# Antibody Fv variants against a cyclic-phosphate processing Receiver domain-containing protein

Target, Cyclic-phosphate processing Receiver domain-containing protein: MIIWLDDLRDPKDYGYPDALWFKTSQKFMDFLDNRSKFYRYVTEWHFDNDLGEGSEMEGYDCLLALEEKLVYGKLPVHDAKLYVHTSNPSAAQKFMLAKESFLKYRITILRNNY

Starting Fv (H: and L: mark its heavy and light chains, each numbered sequentially): VH: QVQLQESGPGLVKPSETLSLTCTVSGFTFSYGRYHWVRQAPGKGLEWLGVIIGTTRRYYNTPFTSRLTISVDTSKNQFSLKLSSVTAADTAVYYCARNKGRAIAHWGQGTLVTVSS VL: EIVLTQSPDFQSVTPKEKVTITCRASQSIYTDLHWYQQKPDQSPKLLIKHASTLQSGIPSRFSGSGSGTDFTLTINSLEAEDAATYYCQQTFSLLLTFGQGTKLEIK

Modelled complex:
């Protein structure tokens, strides 16, 4: 399962036609809060940071929410990749600060230059 | 309509711990960025720190040894503790929350005076 | 630490005039700069985020520009209700900082 958090980039146009597309932080948070049993089936997470005026949080906040769910959810983990889509260097640096923490849950954070 | 309201004692003695609570209303407390910012009388805004979610804390450098920010999600609250206060800690204290990258929701502020 | 330096510290302005306030960052912060208005005895209010994005409910006479190290808040045709202190603030660093503030008064 592929998770796609981006308000502008359509995952179909990037070779991910079956990705779950979340255009807002609120819809992404609804997934995190209500569907935690699917975390172990996610092989790729795709995050943009700027989610537009329709979102209450930015992608980095959503990343930290995911981390909190992993820490407190006590779920089995498996290898997954988390791709950062942002062109903003400030946002990219913030995501990369979480790299070591996510690696404990076998999630590798990578910057992706679309 | 997200609302934030500070509460706590308006007077604190020197060397004691300043303790404030921010109650979030309008929605069930959700994951986000929750800040404390203060303003000494006649002075500018000073960012104290942030808690992101329930566990990630970042404090402004002068406060790293004295400041604790915590969350109680069951009460829709986050808190400030500032130890070993002096008269220099007299200020209006604001709690605040991000929308996106910017702080957008502010409490009304509460004056805390540090005096014998 | 990223230092934000505003100019001027204080300005007395006639209504309907154009007002320009500047903010200079000690290093490039790209567009991670935001502007706040604070009226006496009130909480700060977000005016502009990401250097140039005007917030909902803010009058169109307010605008922001800049990137990198130099940023400008502009008030086209100042109104009496715009008398306040204005702060810039950066979110490039996880250690947030505010500028020292610019106080506008009406002549």
């Amino acid at each position: 399962m592929i998770i796609w958090l981006d308000d502008l980039r359509d995952p179909k146009d990037y070779g991910y036609p079956d990705a779950l597309w979340f255009k807002t932080s609120q819809k992404f948070m609804d997934f995190l809060d209500n569907r935690s049993k699917f975390y172990r089936y996610v092989t790729e997470w795709h995050f943009d940071n700027d989610l537009g005026e329709g979102s209450e949080m930015e992608g980095y906040d959503c990343l930290l929410a995911l981390e909190e769910k992993l820490v407190y959810g006590k779920l089995p983990v498996h290898d997954a990749k988390l791709y950062v889509h942002t062109s903003n260097p400030s946002a990219a640096q913030k995501f990369m600060l979480a790299k070591e923490s996510f690696l404990k849950y076998r999630i590798t954070i990578l910057r992706n230059n679309y | 309509q997200v609302q934030l309201q500070e509460s706590g004692p308006g007077l604190v003695k020197p060397s004691e711990t300043l303790s404030l609570t921010c109650t979030v209303s309008g929605f069930t407390f959700s994951y986000g960025r929750y800040h404390w910012v203060r303003q000494a009388p006649g002075k500018g805004l000073e960012w104290l720190g942030v808690i992101i979610g329930t566990t990630r804390r970042y404090y402004n450098t002068p406060f790293t040894s004295r400041l604790t920010i915590s969350v109680d999600t069951s009460k829709n609250q986050f808190s400030l503790k500032l130890s070993s206060v002096t008269a220099a800690d007299t200020a209006v204290y604001y709690c605040a929350r991000n929308k996106g990258r910017a702080i957008a929701h502010w409490g009304q502020g509460t004056l805390v005076t540090v005096s014998s | 630490e990223i230092v934000l330096t505003q100019s001027p510290d204080f300005q007395s302005v006639t209504p309907k005039e154009k007002v320009t306030i500047t903010c200079r960052a000690s290093q490039s912060i790209y567009t991670d700069l935001h502007w706040y208005q604070q009226k006496p005895d009130q909480s700060p209010k977000l005016l502009i985020k990401h250097a140039s994005t005007l917030q909902s409910g803010i009058p169109s006479r307010f605008s922001g520009s800049g990137s990198g190290t130099d940023f400008t808040l502009t008030i086209n045709s100042l109104e009496a209700e715009d008398a306040a202190t204005y702060y810039c603030q950066q979110t490039f660093s996880l250690l947030l900082t505010f500028g020292q503030g610019t106080k506008l008064e009406i002549k």

Every structure and binding outcome here comes from a computed prediction, not a measurement.

1. Q: The starting design is the first reference, and the prediction cannot place it reliably on the target, so L:D32 has no assignable contacts. What happens to predicted affinity when L:D32→Y is introduced?

A: Predicted affinity falls. Trading a small acid for a large aromatic ring in CDR-L1 leaves the placement uncertain, so contacts cannot explain the drop.

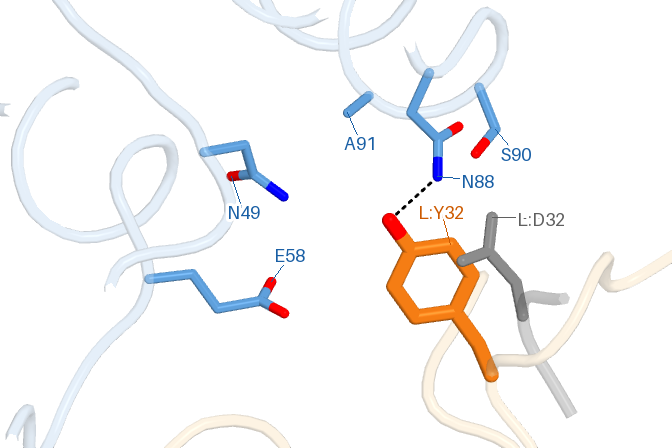
L:D32→Y, with the old side chain in gray, the new one in orange, and target N49, E58, N88, S90 and A91 in blue. Each close-up shows one of several predicted models, with close polar atoms joined by dashes; some don't hold up in repeat predictions, and the text doesn't count them.

2. Q: L:Y30, also in CDR-L1, has no known partner in the reference. Does L:Y30→G do anything to predicted binding at all?

A: Yes, it weakens predicted binding. Glycine removes the ring and allows more backbone motion, but without a dependable model of the complex, neither effect can be singled out.

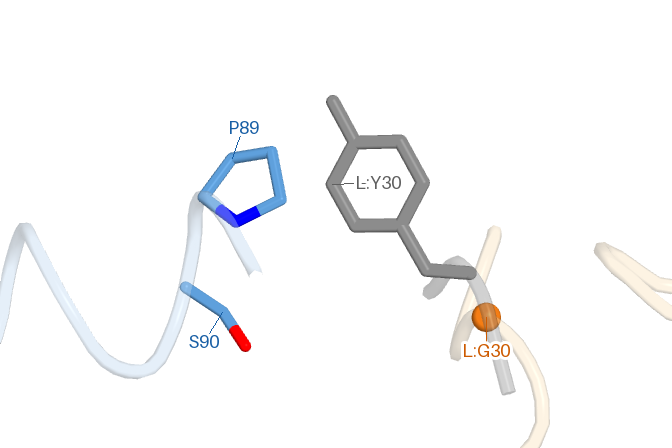
L:Y30→G, shown with target P89 and S90.

3. Q: The contacts of L:D32 remain undefined. Is modelled binding better after L:D32→G, or not?

A: It is not; modelled binding is worse. The Fv still has no settled position, leaving the cause unclear. Both a larger and a smaller residue do worse than aspartate, which stays.

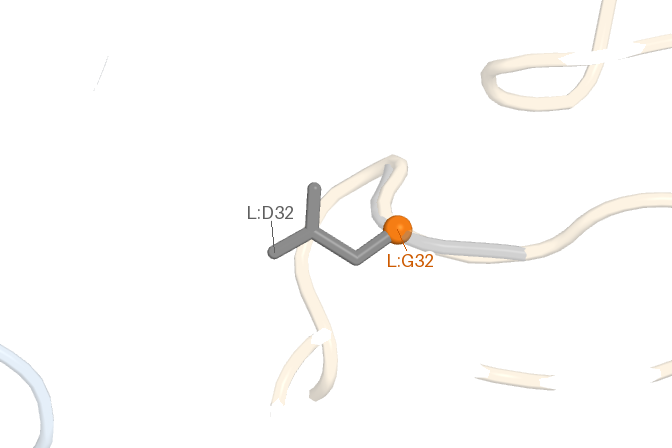
L:D32→G, with the old binder laid onto the new pose and no target residue near enough to draw.

4. Q: H:G100 lies in CDR-H3, with no contacts that can be trusted. Could you tell me whether H:G100→E improves predicted affinity?

A: No, predicted affinity drops. Glutamate adds bulk and negative charge where there was no side chain, though the complex is too uncertain to show whether either is responsible.

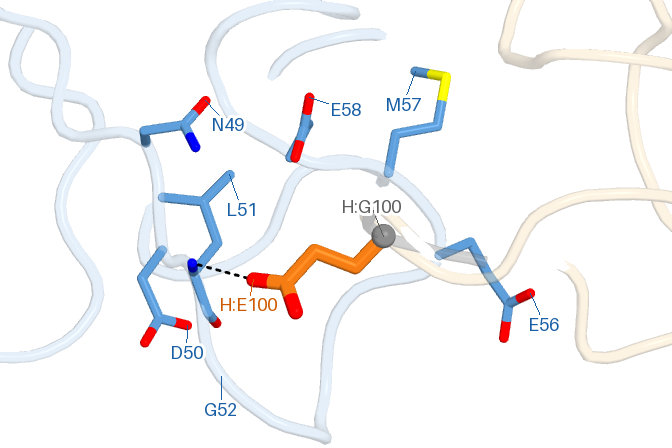
H:G100→E, shown with target D50, G52, E56, M57 and E58.

5. Q: What H:Y31 in CDR-H1 touches is likewise unresolved. What happens to computed affinity with H:Y31→H?

A: Computed affinity falls. Histidine offers a smaller, more polar ring, but no reliable interface emerges to account for the result. The starting design remains the reference.

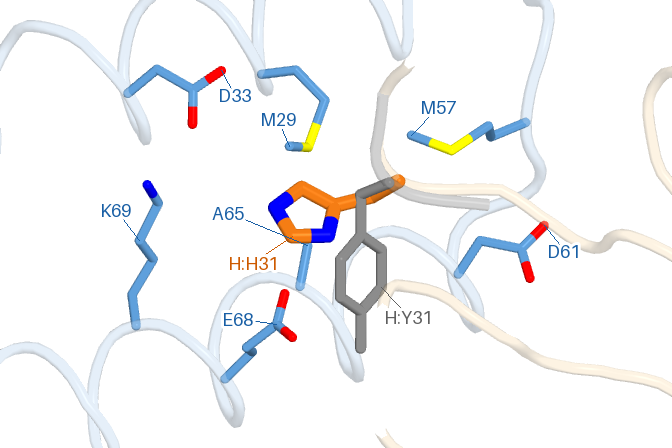
H:Y31→H, shown with target M29, M57, D61, A65 and E68.

6. Q: H:T55 sits in CDR-H2, again without established contacts. Does H:T55→I do anything to predicted binding?

A: Yes, it greatly strengthens predicted binding, and this variant becomes the reference. The Fv now takes a well-defined position. H:I55 rests against target E68, V71 and Y72, and its backbone hydrogen-bonds to E68. Isoleucine keeps threonine's branching but is larger and nonpolar, which probably suits the valine and aromatic ring on this target helix.

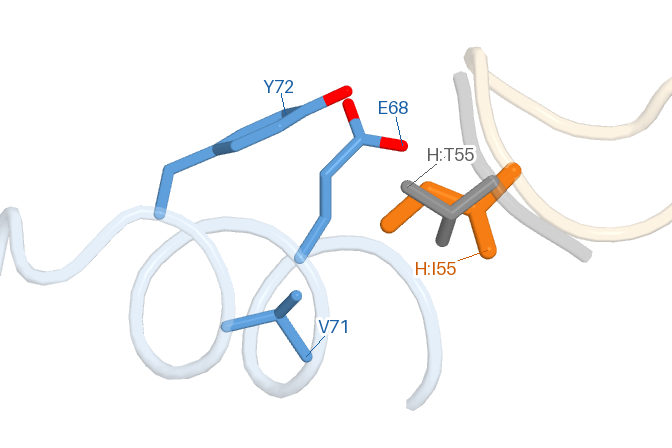
H:T55→I, shown with target E68, V71 and Y72.

7. Q: L:F92 in CDR-L3 lies against target S90 and hydrogen-bonds to it through its own backbone. Is predicted binding better after L:F92→R, or not?

A: No, it is predicted to be far worse. The Fv can no longer be placed with confidence. Arginine could in principle make the same backbone bond, so the likely trouble is the lost ring packing or the new charge, perhaps because target K94 is nearby.

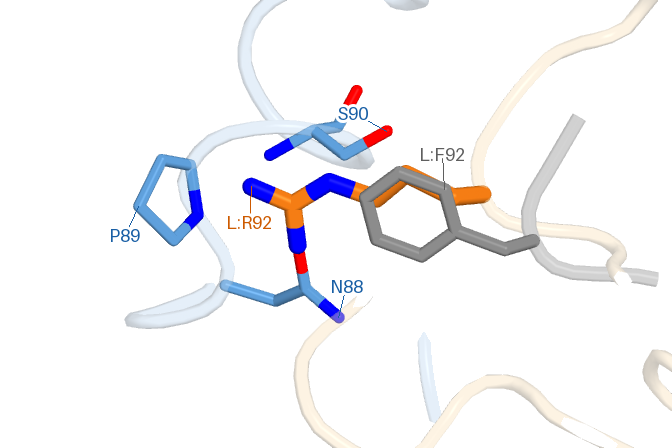
L:F92→R, shown with target N88, P89 and S90.

8. Q: In the current reference, H:Y31 nestles among target M29, M57, D61, L64 and A65, and hydrogen-bonds to the backbone of L64 and A65. Would you tell me whether H:Y31→N improves modelled affinity?

A: No, modelled affinity drops. H:N31 only grazes target M29, and a new hydrogen bond from H:Y58 to target Y60 does not make up the difference. Asparagine seems too short and polar to fill the space the ring occupies.

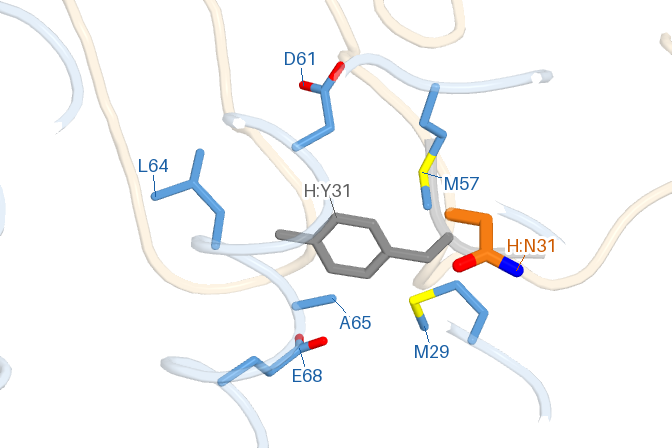
H:Y31→N, shown with target M29, M57, D61, L64, A65 and E68.

9. Q: H:R56 in CDR-H2 leans on target L64 and forms a salt bridge with target E67. What happens to expected affinity when H:R56→K is introduced?

A: Expected affinity falls sharply, and the complex loses its defined arrangement. Lysine keeps the positive charge, so charge alone appears insufficient. Arginine's longer reach and flat guanidinium group may be what let it engage the glutamate while covering the leucine.

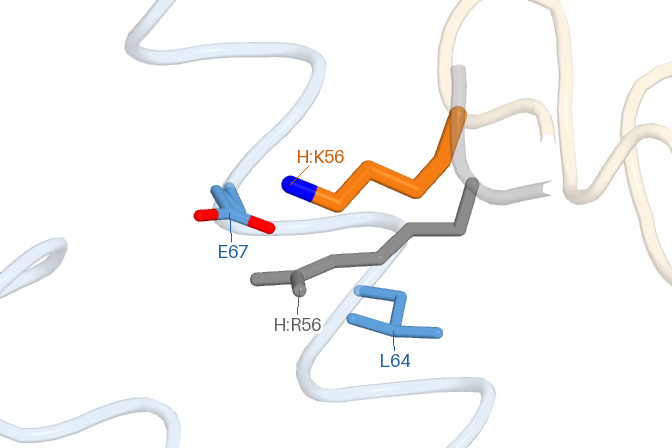
H:R56→K, shown with target L64 and E67.

10. Q: H:R101 in CDR-H3 makes a salt bridge with target E58. Does H:R101→A do anything to computed binding at all?

A: Yes, computed binding is much stronger, and the substitution joins H:T55→I in the reference. H:A101 sits against target E58. Elsewhere, L:D32 gains a hydrogen bond to target N88, the backbones of L:T91 and L:F92 bond to target K94, and H:Y31 loses touch with target M29. Removing a bulky side chain plausibly lets the light chain settle against the target, which would outweigh the lost salt bridge.

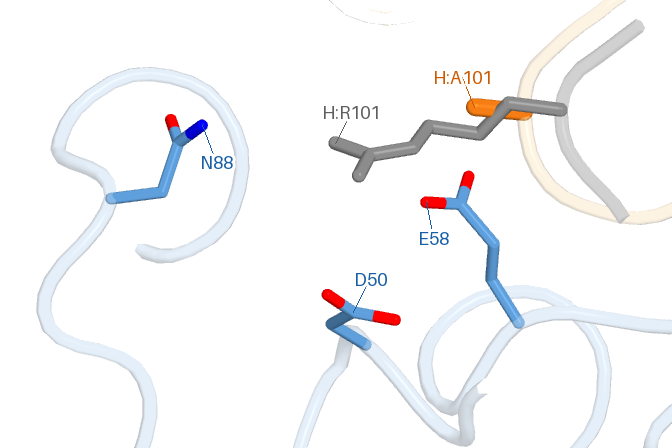
H:R101→A, shown with target D50, E58 and N88.

11. Q: H:R33 in CDR-H1 forms salt bridges with target E58 and D61 and also presses against D61. Is modelled binding better after H:R33→L, or not?

A: No, modelled binding is worse. H:L33 still touches target D61, but the salt bridges are gone, as is the backbone bond from L:F92 to target K94. H:Y31 regains target M29 and L:D32 bonds to target S90, without making good the loss. A purely nonpolar side chain is probably a poor neighbour for these carboxylates.

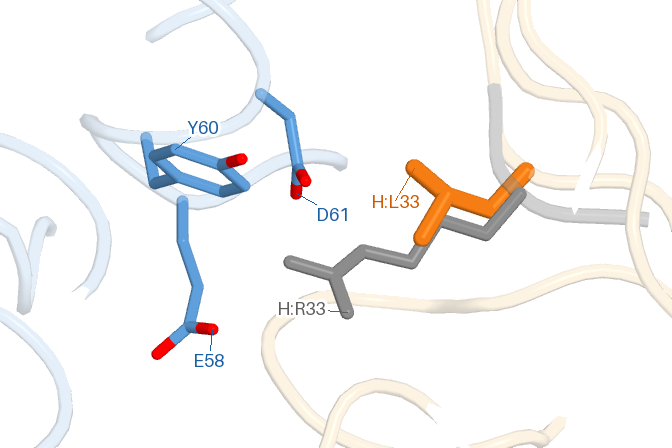
H:R33→L, shown with target E58, Y60 and D61.

12. Q: H:I55 covers target E68, V71 and Y72. Could you say whether H:I55→R improves predicted affinity?

A: No, predicted affinity drops. H:R55 keeps only target Y72. The interface also shifts, losing the links from H:R33 to target E58, H:T54 to target Y72 and L:D32 to target N88, while gaining others, including a salt bridge from H:K99 to target E56. Despite the nearby glutamate, this spot seems to prefer compact hydrophobic packing to a positive charge.

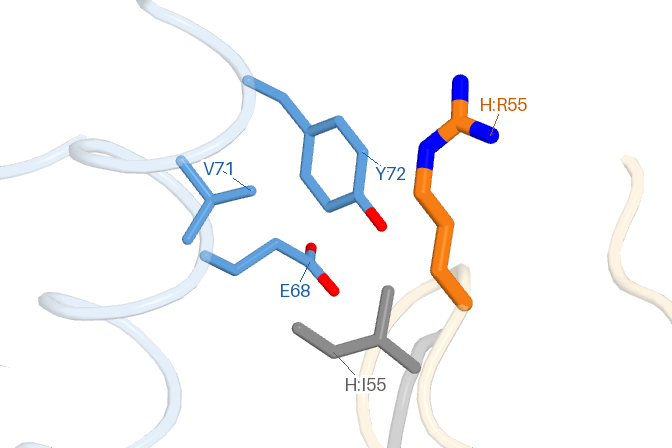
H:I55→R, shown with target E68, V71 and Y72.

13. Q: H:Y58 in CDR-H2 only brushes target Y60. What happens to computed affinity with H:Y58→N?

A: Computed affinity holds about steady, and the reference keeps its tyrosine. H:N58 makes no lasting contact, suggesting that the ring contributes little. The salt bridge from H:R33 to target E58 and the backbone bond from L:F92 to target K94 also disappear at no evident cost.

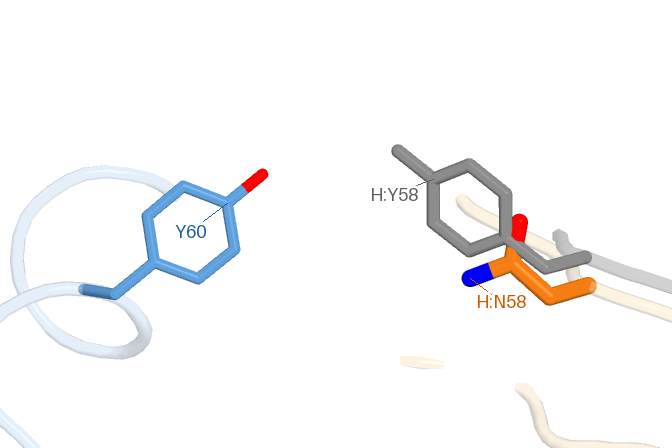
H:Y58→N, shown with target Y60.

14. Q: H:Y31 now lies against target M57, L64, A65 and E68, still hydrogen-bonding to the backbone of L64 and A65. Does H:Y31→F do anything to predicted binding?

A: Yes, it strengthens predicted binding, and the variant becomes the reference. H:F31 gives up the hydrogen bonds, keeps the same packing partners and adds target D61. Together with the histidine and asparagine results, this suggests that the site rewards a large nonpolar ring. Burying the hydroxyl may cost more than its bonds return.

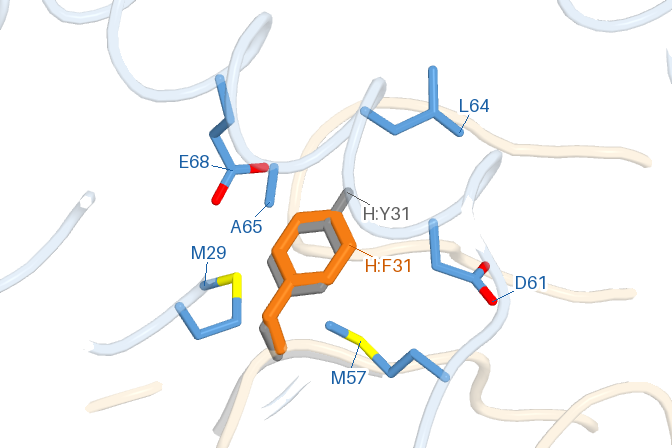
H:Y31→F, shown with target M29, M57, D61, L64, A65 and E68.

15. Q: H:R33 still pairs its charge with target E58 and D61. Is expected binding better after H:R33→S, or not?

A: Not better; expected binding is essentially unchanged, and arginine stays. H:S33 hydrogen-bonds to target D61, while L:F92 loses its backbone bond to target K94. Serine is tolerated where leucine, on an earlier reference, is not, so a polar partner for D61 may matter more than a positive charge.

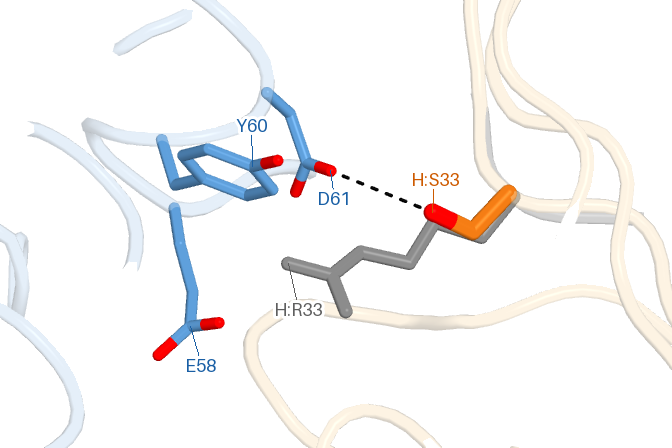
H:R33→S, shown with target E58, Y60 and D61.

16. Q: H:F31 is surrounded by target M57, D61, L64, A65 and E68. Would you tell me whether H:F31→K improves modelled affinity?

A: No, modelled affinity drops steeply, and the Fv's position becomes uncertain. There are no trustworthy new contacts to inspect, but the nearby acids apparently cannot compensate for placing a flexible, charged chain where a ring meets methionine, leucine and alanine.

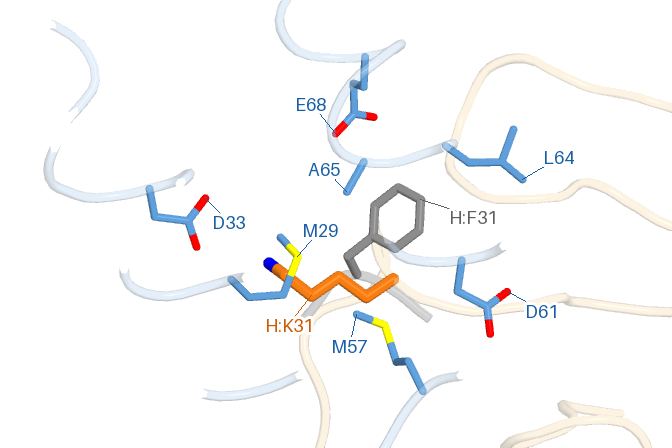
H:F31→K, shown with target M29, M57, D61, L64, A65 and E68.

The best design overall carries H:T55→I, H:R101→A and H:Y31→F. It has a confidently modelled interface and is predicted to bind far better than the start.

Final Fv: VH: QVQLQESGPGLVKPSETLSLTCTVSGFTFSFGRYHWVRQAPGKGLEWLGVIIGTIRRYYNTPFTSRLTISVDTSKNQFSLKLSSVTAADTAVYYCARNKGAAIAHWGQGTLVTVSS VL: EIVLTQSPDFQSVTPKEKVTITCRASQSIYTDLHWYQQKPDQSPKLLIKHASTLQSGIPSRFSGSGSGTDFTLTINSLEAEDAATYYCQQTFSLLLTFGQGTKLEIK

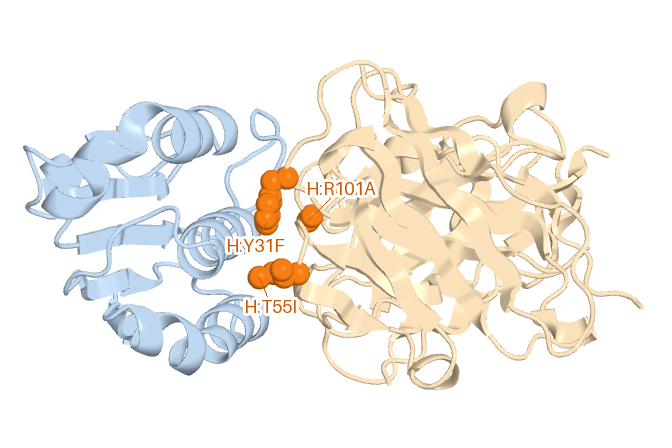
The whole final complex, with the target in pale blue, the binder in pale orange and the side chains that differ from the start as orange spheres.

The predictions favor a binder that lays nonpolar side chains along the target's helical surface from D61 to Y72. Of the residues tried, phenylalanine does best at H:31, against target M57, L64 and A65, and isoleucine does best at H:55, against target V71 and Y72. Arginine is preferred at H:56, where it spans target L64 and E67. At H:33, either arginine or serine provides a polar partner for target D61.

In CDR-H3, small residues are favored: H:G100 bonds backbone to backbone with target E56, and H:A101 fits against target E58. In the light chain, the predictions support keeping L:Y30 on target P89, L:F92 on target S90 and L:D32 bonded to target N88. H:58 appears less important, since it accepts asparagine.

The predictions disfavor positive charge at H:31, H:55 and L:92, smaller polar residues at H:31, lysine at H:56, leucine at H:33 and long charged side chains at H:100 and H:101. Although this face of the target is rich in acids, fit appears to count for more than added positive charge, and a salt bridge or hydrogen bond can be worth giving up for better packing.